A glutamate on one strand of ThiS, a thiamine biosynthesis protein from the FCB group, is the most distinctive residue of this site: the starting nanobody (VHH) gathers much of its CDR2 loop around it.

The target sequence, which may be one domain of the protein, is: MQIVVNGAARTVAAGQTVAELVTALQLEPRHVAVELNREVLPRSAYADQVLAEGDAIELVTLVGGG

The starting binder is: QVQLVESGGGSVQAGGSLRLSCAASGSPLSNYITAWFRQAPGKGREGVAVIVRGPHTTDAVKGRFTISQDNAKNTLYLQMNSLKPEDTAMYYCAAKEREPGSPVRLGDGNFDYWGQGTQVTVSS

The predicted pose of the binder on its target:
Amino acid sequence: MQIVVNGAARTVAAGQTVAELVTALQLEPRHVAVELNREVLPRSAYADQVLAEGDAIELVTLVGGG
Amino acid sequence: QVQLVESGGGSVQAGGSLRLSCAASGSPLSNYITAWFRQAPGKGREGVAVIVRGPHTTDAVKGRFTISQDNAKNTLYLQMNSLKPEDTAMYYCAAKEREPGSPVRLGDGNFDYWGQGTQVTVSS
């Protein structure tokens, strides 16, 4: 199925979670923030949030201090 | 295109609060990804908070600082609570244009428009 990540289309497996997407992109959850469909998704929800067809994901890298 | 002017800096005791403002002119802030950065003496300029569609803060200021934006006033804000001496720095307002397909990174090399900065000094 297709989602949009930072404005670019991406194919993902059915049932894939936001946590798995972050890992697949080789990102550290502590260093990123996620917006799902224009709303902030809290880090505690990544493992439970299943991606759906046409979901819009914005990944923000917050490595400013480190 | 967009001009940014910070205000609201000053000296405050540890535990105190300040609210920084960043007045924008020339273009609506709603067209930009907006952020606050800070630079302590002898250090690099680091990101503190960013608005993409919603607000995000770095771990260093999580729970203490709040970024917000009033598009009707074309002004970006940073509410700073529970201030610590290590928060002493020059604070900068920054903006970059929204570009589809571009990753958002909160790093000073990723932002195009900058204010002149406002000094925040926190004494113990």

All structures here are computed models, and all binding outcomes are predictions drawn from them rather than measurements. Numbering is sequential along each chain and follows no antibody scheme.

The glutamate is target E35, which at the start hydrogen-bonds to binder H56 and to the backbone of binder R53 and G54. In the binder's CDR3, G101 pairs backbone to backbone with target N6, while V104 and L106 do so with target T61. Each mutant is made from the running best and compared with it.

## Mutant 1: positions 53 and 54

The mutations, both in CDR2, are R to S at position 53 and G to R at position 54. Binder R53 packs against target E35 and R38, close to the latter's like charge, while G54 offers E35 only its backbone.

This variant shows improved predicted binding and becomes the running best. Binder S53 adds a side-chain hydrogen bond to target E35. R54 lies across target E35, E39 and V40, forming a salt bridge with E39 and a hydrogen bond to the R38 backbone. Filling the space beside the glycine may help, as may easing charge repulsion, but this mutant cannot separate the two.

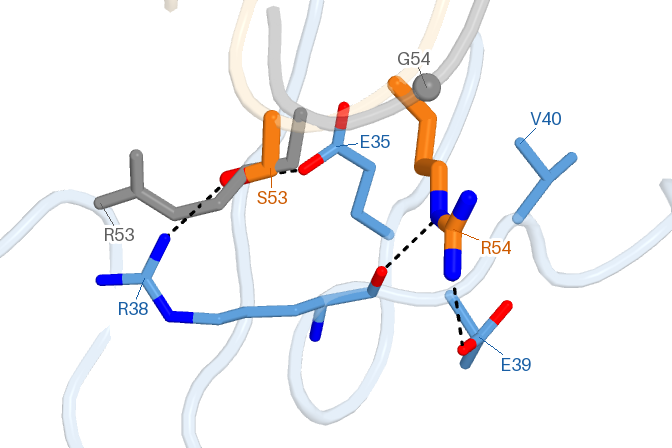
Binder R53S and G54R beside target E35, R38, E39 and V40, with old side chains gray, new ones orange and target residues blue. Throughout, dashed lines are the polar contacts of just the one model drawn; the discussion ignores those that don't recur across predictions.

## Mutant 2: position 53

S to R at position 53 restores the original arginine, replacing a serine that hydrogen-bonds to target E35 and rests against R38.

When introduced into this binder, the mutation has essentially no effect on predicted binding, and S53 stays. Arginine loses the side-chain bond to target E35 and again sits near R38, but gains a salt bridge with target E58, perhaps an even trade. The gain in mutant 1 therefore probably comes mainly from position 54.

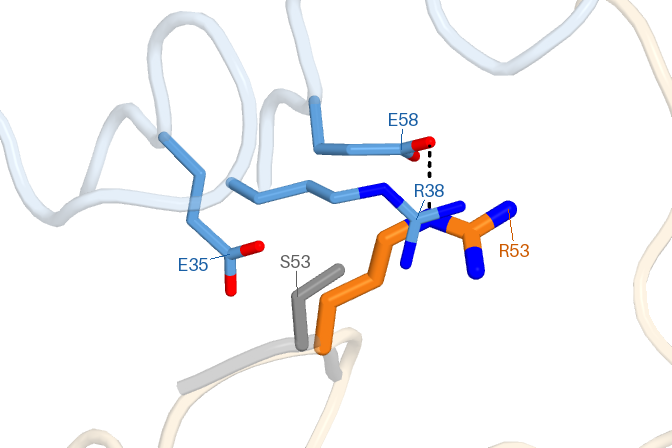
Binder S53R with target E35, R38 and E58.

## Mutant 3: positions 54 and 55

This mutant combines R to Q at position 54 with P to R at position 55. Binder R54 spans target E35, E39 and V40, and P55 only grazes V40.

Its modelled association with the target is disfavored relative to the running best. Q54 keeps the hydrogen bonds but loses contact with target E39, and R55 finds no lasting partner. Either reduced coverage of the target or loss of proline's hold on the loop shape could be responsible.

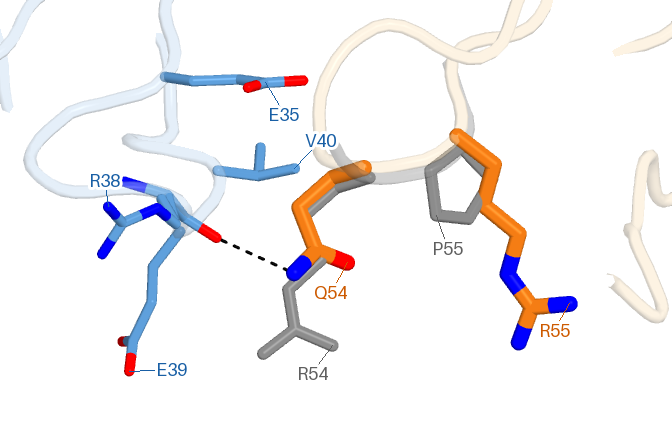
Binder R54Q and P55R near target E35, R38, E39 and V40.

## Mutant 4: position 100

P to A at position 100 changes a CDR3 residue that brushes target N6 and G7.

The predicted call is no difference, so P100 stays. Alanine skims the same residues and target A8, suggesting that the proline ring contributes little here.

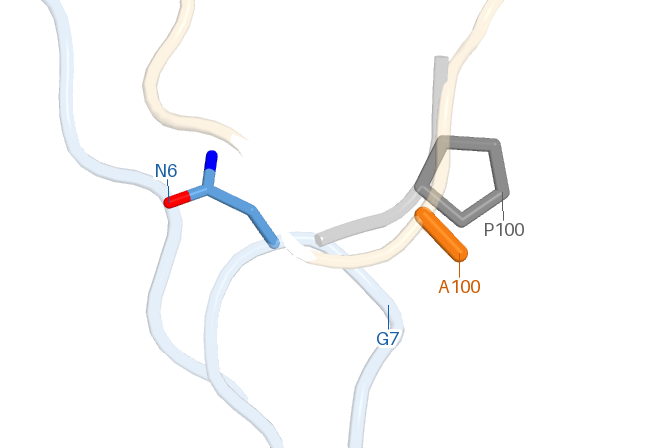
Binder P100A next to target N6 and G7.

## Mutant 5: positions 56 and 59

The mutations are H to D at position 56 and D to E at position 59. Binder H56 packs against target A33 and E35 and hydrogen-bonds to E35; binder D59 has only slight contact with target R30.

The variant shows sharply reduced predicted binding, and the model cannot place it reliably. Aspartate at 56 would put a negative charge beside target E35, a plausible cause, though the change at 59 may also matter.

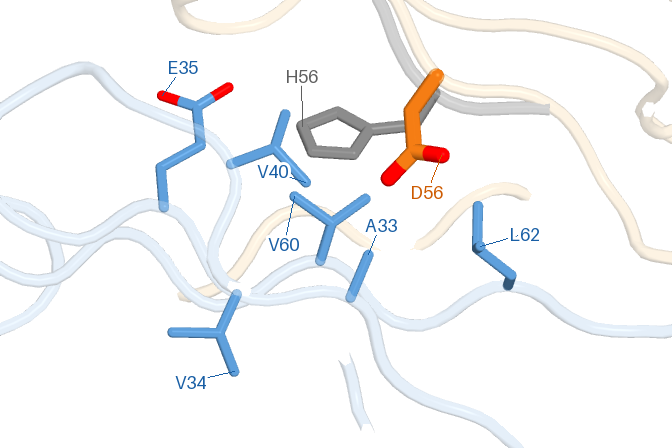
Binder H56D, laid onto the earlier design's pose, with target A33, V34, E35, V40, V60 and L62.

## Mutant 6: positions 102 and 103

Here CDR3 takes S to R at position 102 and P to G at position 103. Binder S102 grazes target N6, and P103 packs against target L59.

Together these mutations impair predicted binding. Both new residues make only glancing contacts, and the pose shifts, with binder S53 moving its hydrogen bonds from target E35 to E58. Glycine removes a nonpolar contact and makes the loop more flexible, which may explain the shift, but the arginine cannot be excluded.

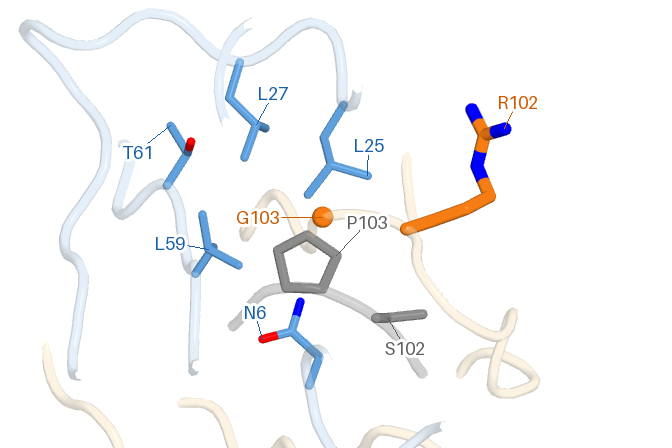
Binder S102R and P103G with target N6, L25, L27, L59 and T61.

## Mutant 7: positions 57 and 101

T to R at position 57 accompanies G to H at position 101. Binder T57 lightly touches target L62, while G101 pairs with the backbone of target N6.

For this binder, the computed association is less favorable than for the running best. R57 remains peripheral, and H101 rests against target R10 without the bond to N6. That bond may need a backbone shape that glycine adopts easily, although neither mutation is tested alone.

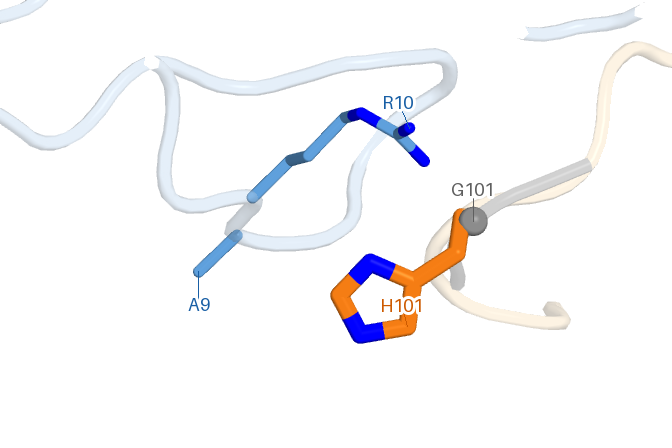
Binder G101H near target A9 and R10, with the old binder laid onto the new pose.

## Mutant 8: positions 52 and 102

The mutations are V to H at position 52 and S to T at position 102. Binder V52 sits against target E35, E58 and V60; S102 is at the edge, by target N6.

The predicted call is worse. H52 keeps those neighbors and adds a hydrogen bond to target E35, while T102 stays marginal. Binder D59 gains a salt bridge with target R43, but V104 loses the backbone bond to target L59 that it gained in mutant 1. The larger residue at 52 may disturb the nearby strand pairing.

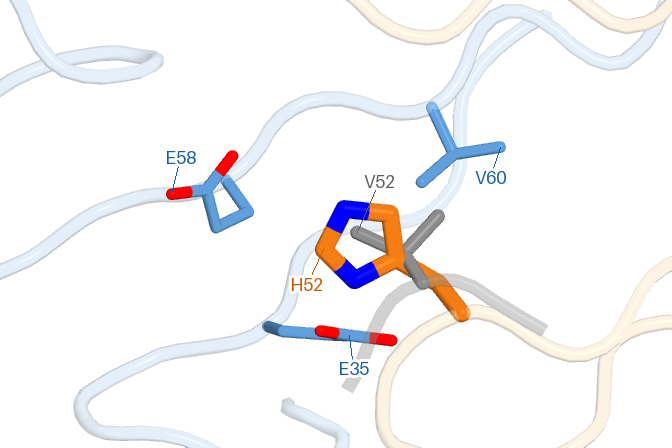
Binder V52H against target E35, E58 and V60.

## Mutant 9: positions 56 and 104

This mutant pairs H to I at position 56 with V to Y at position 104. Binder H56 hydrogen-bonds to target E35. V104 pairs with the backbone of target L59 and T61 and packs against V60.

The variant shows much weaker predicted binding, with no dependable pose. Isoleucine cannot replace the histidine's hydrogen bond, and tyrosine may be too bulky for the space beside target V60. Either could account for the loss.

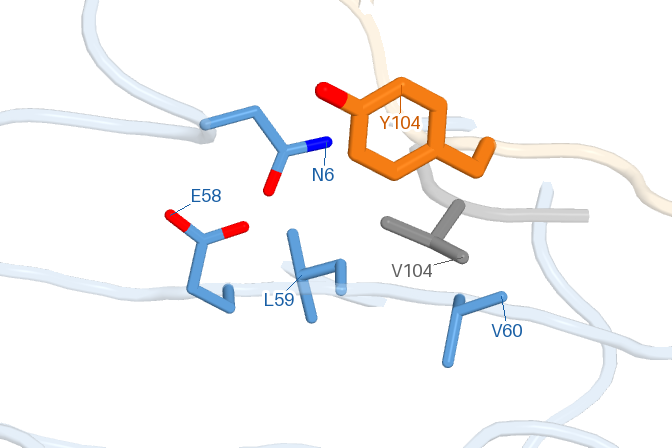
Binder V104Y with target N6, E58, L59 and V60.

## Mutant 10: position 100

P to Q at position 100 again replaces the proline that skims target N6 and G7.

The mutation leaves predicted binding about the same and is not kept. Glutamine makes the same faint contacts, so this position appears to accept a polar side chain as readily as a small one.

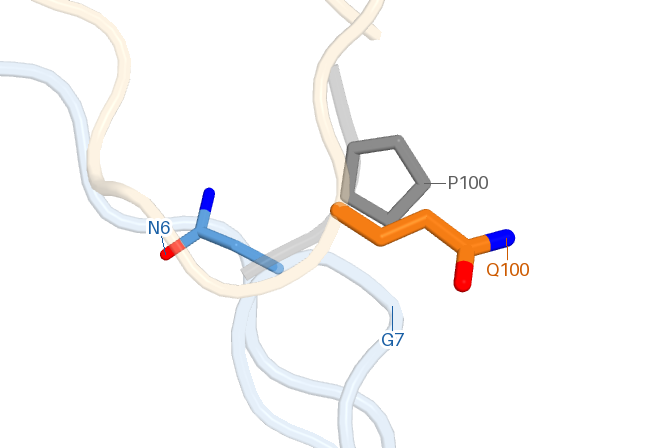
Binder P100Q next to target N6 and G7.

## Mutant 11: positions 52 and 102

V to K at position 52 comes with S to H at position 102. The binder's valine packs against target E35, E58 and V60, and its serine brushes target N6.

The predicted association is disfavored relative to the running best. K52 forms a salt bridge with target E58 and a hydrogen bond to N6 but no longer packs against E35; H102 hardly engages. As in mutant 8, new polar bonds bring no net gain. A compact nonpolar residue may suit 52 better, though position 102 changes in both mutants.

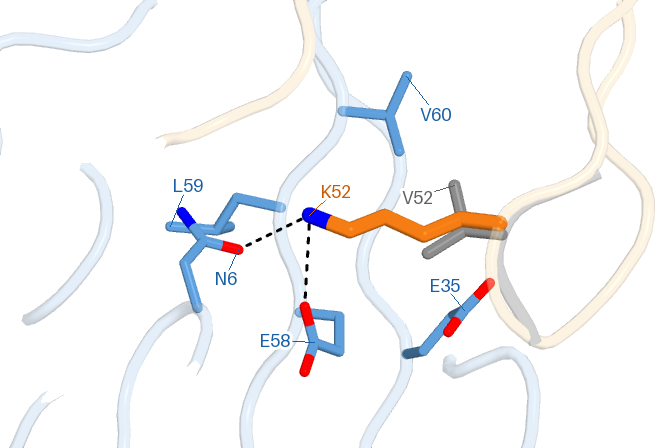
Binder V52K with target N6, E35, E58, L59 and V60.

## Mutant 12: positions 102 and 103

The mutations are S to I at position 102 and P to V at position 103. Binder S102 has slight contact with target N6, and P103 rests on target L59.

The computed call is no difference, and neither is kept. The I102 backbone hydrogen-bonds to target N6, and V103 packs against target L27 and L59, while binder V104 loses its backbone bond to L59. Unlike glycine, valine preserves nonpolar contact with the leucines, and the gains and loss may cancel.

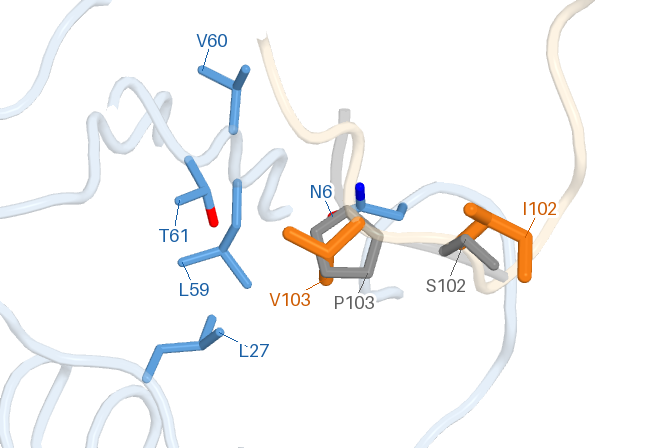
Binder S102I and P103V with target N6, L27, L59, V60 and T61.

## Mutant 13: positions 54 and 106

R to H at position 54 is combined with L to A at position 106. Binder R54 covers target E35, E39 and V40. L106 pairs with the backbone of target T61 and packs against L62.

This variant shows reduced predicted binding, and its placement is uncertain. Alanine would give up most of the packing against target L62, and histidine may fit the surface at 54 poorly; their shares are unknown.

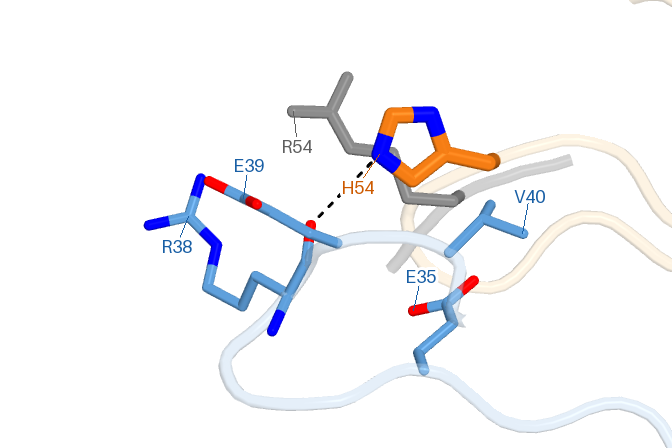
Binder R54H with target E35, R38, E39 and V40.

## Mutant 14: positions 56 and 101

The mutations are H to F at position 56 and G to T at position 101. Binder H56 hydrogen-bonds to target E35, and G101 to the backbone of target N6.

In this binder they severely impair predicted binding, and no reliable pose emerges. Phenylalanine keeps a ring but has no donor for E35, while threonine may strain the loop. Every mutant replacing H56 loses heavily, which points to that residue, though each carries a second mutation.

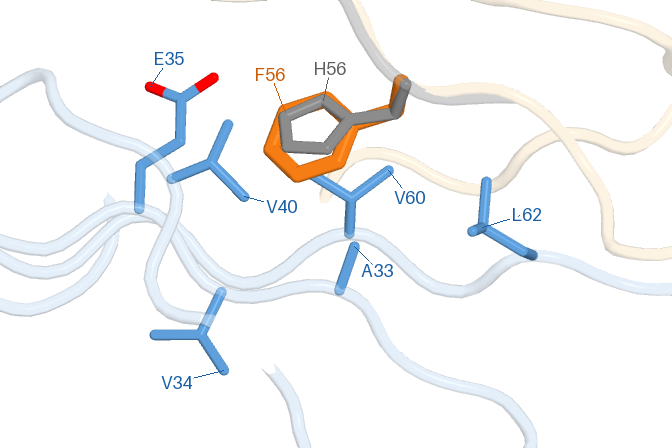
Binder H56F, laid onto the earlier design's pose, with target A33, V34, E35, V40, V60 and L62.

## Mutant 15: position 54

R to L at position 54 replaces the arginine that lies across target E35, E39 and V40, with its salt bridge to E39 and hydrogen bond to the R38 backbone.

For the binder carrying leucine, the modelled association is favored, and it becomes the running best. L54 keeps the backbone bond to target E35 and packs against E35, R38, E39 and V40. Elsewhere, binder P103 gains contact with target L27. The salt bridge is thus dispensable: leucine probably fits well against target V40 and the hydrocarbon stems of the charged residues.

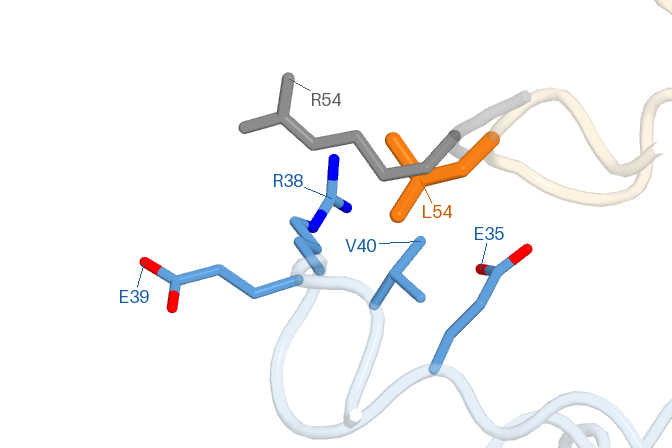
Binder R54L against target E35, R38, E39 and V40.

## Mutant 16: position 59

D to Y at position 59 changes a CDR2 residue with no persistent target contact.

The predicted call is far worse, and the model finds no convincing pose. The contacts do not explain this. Aspartate may support the binder's own loop or complement target R43, which it reaches in mutants 8 and 11. The result also leaves open whether D59E contributed to the loss in mutant 5.

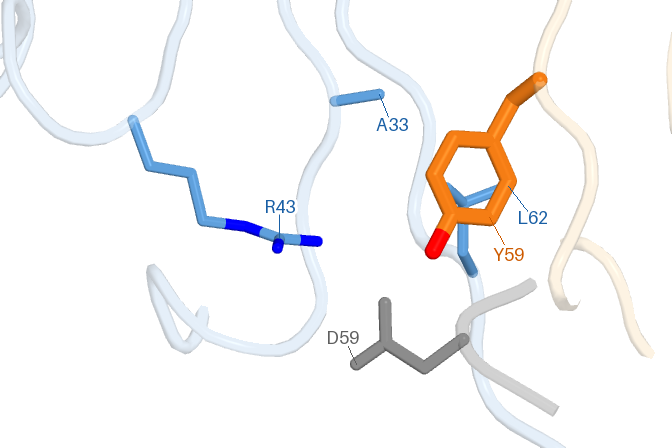
Binder D59Y, laid onto the earlier design's pose, near target A33, R43 and L62.

## Mutant 17: positions 99 and 110

CDR3 takes E to D at position 99 and N to S at position 110. Binder E99 grazes target N6, and N110 has no regular contact with the target.

The variant shows improved predicted binding and becomes the running best. D99 still only grazes target N6, and S110 makes no lasting contact, so the interface offers no explanation. An effect on loop shape is possible, and neither mutation can be credited alone.

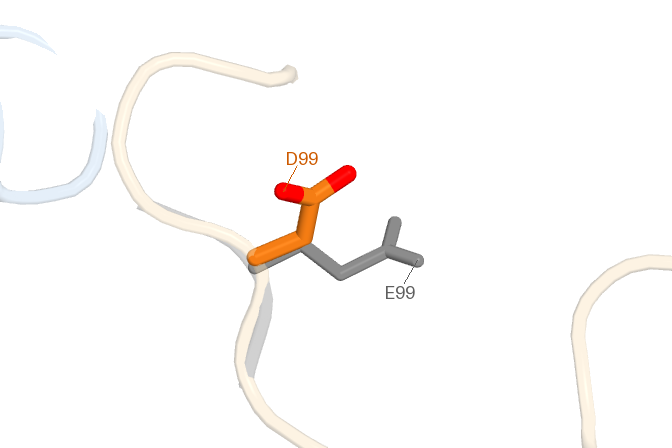
Binder E99D, with no target residue close enough to be drawn.

## Mutant 18: positions 103 and 104

The mutations are P to V at position 103 and V to I at position 104. Binder P103 packs against target L27 and L59, while V104 pairs with the backbone of target L59 and T61 and touches V60.

Introducing them impairs predicted binding, so neither is kept. Both new residues retain the old contacts, leaving the cause unclear. Since V103 is tolerated in mutant 12, the larger I104 is the likelier suspect, but that comparison involves a different background and partner mutation.

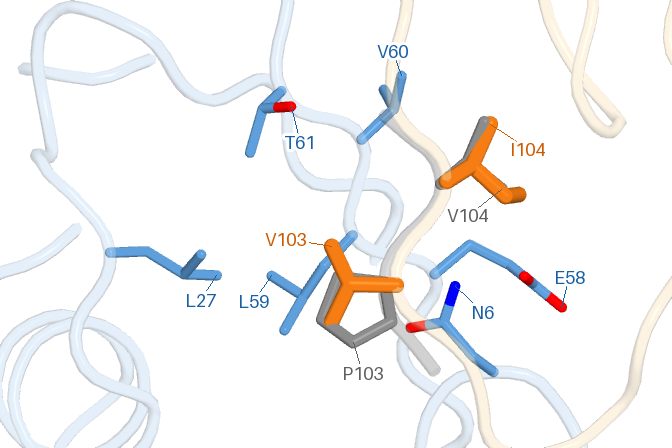
Binder P103V and V104I with target N6, L27, E58, L59, V60 and T61.

## The resulting design

The best design overall is mutant 17, which carries R53S, G54L, E99D and N110S: QVQLVESGGGSVQAGGSLRLSCAASGSPLSNYITAWFRQAPGKGREGVAVIVSLPHTTDAVKGRFTISQDNAKNTLYLQMNSLKPEDTAMYYCAAKERDPGSPVRLGDGSFDYWGQGTQVTVSS

Its predicted binding is far better than that of the start, and its modelled interface is moderately confident. Besides the loop contacts, binder framework residue E46 hydrogen-bonds to the backbone of target G65.

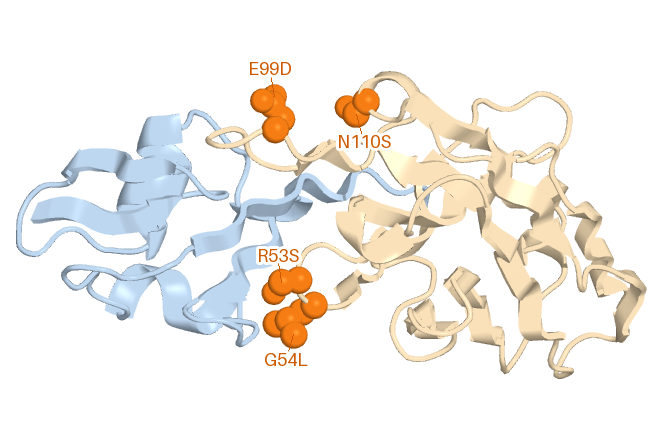
The whole final complex, with the target pale blue, the binder pale orange and side chains that differ from the start as orange spheres.

## What the predictions favor

In CDR2, the predictions favor surrounding target E35 with hydrogen-bond donors: the backbone of binder positions 53 and 54, histidine at 56, and serine at 53, where arginine does about as well alongside R54. Binder position 54 is best served by leucine, covering target E35 and R38 to V40. At binder position 52, compact valine suits the surface of target E58 and V60.

In CDR3, they favor backbone pairing backed by modest nonpolar side chains. Binder G101 meets target N6, V104 and L106 run along target L59 to L62, and proline, or possibly valine, at 103 covers target L27 and L59. Binder position 100 is tolerant, and D99 with S110 is favored as a pair for unclear reasons.

The clearest mutation to avoid is tyrosine at binder position 59. Paired mutations also argue against replacing binder H56 or G101, enlarging V52 or V104, and trimming P103 or L106. Although the site is rich in glutamates, an added salt bridge is no guarantee of better predicted binding, and close packing with intact backbone pairing appears to count for more.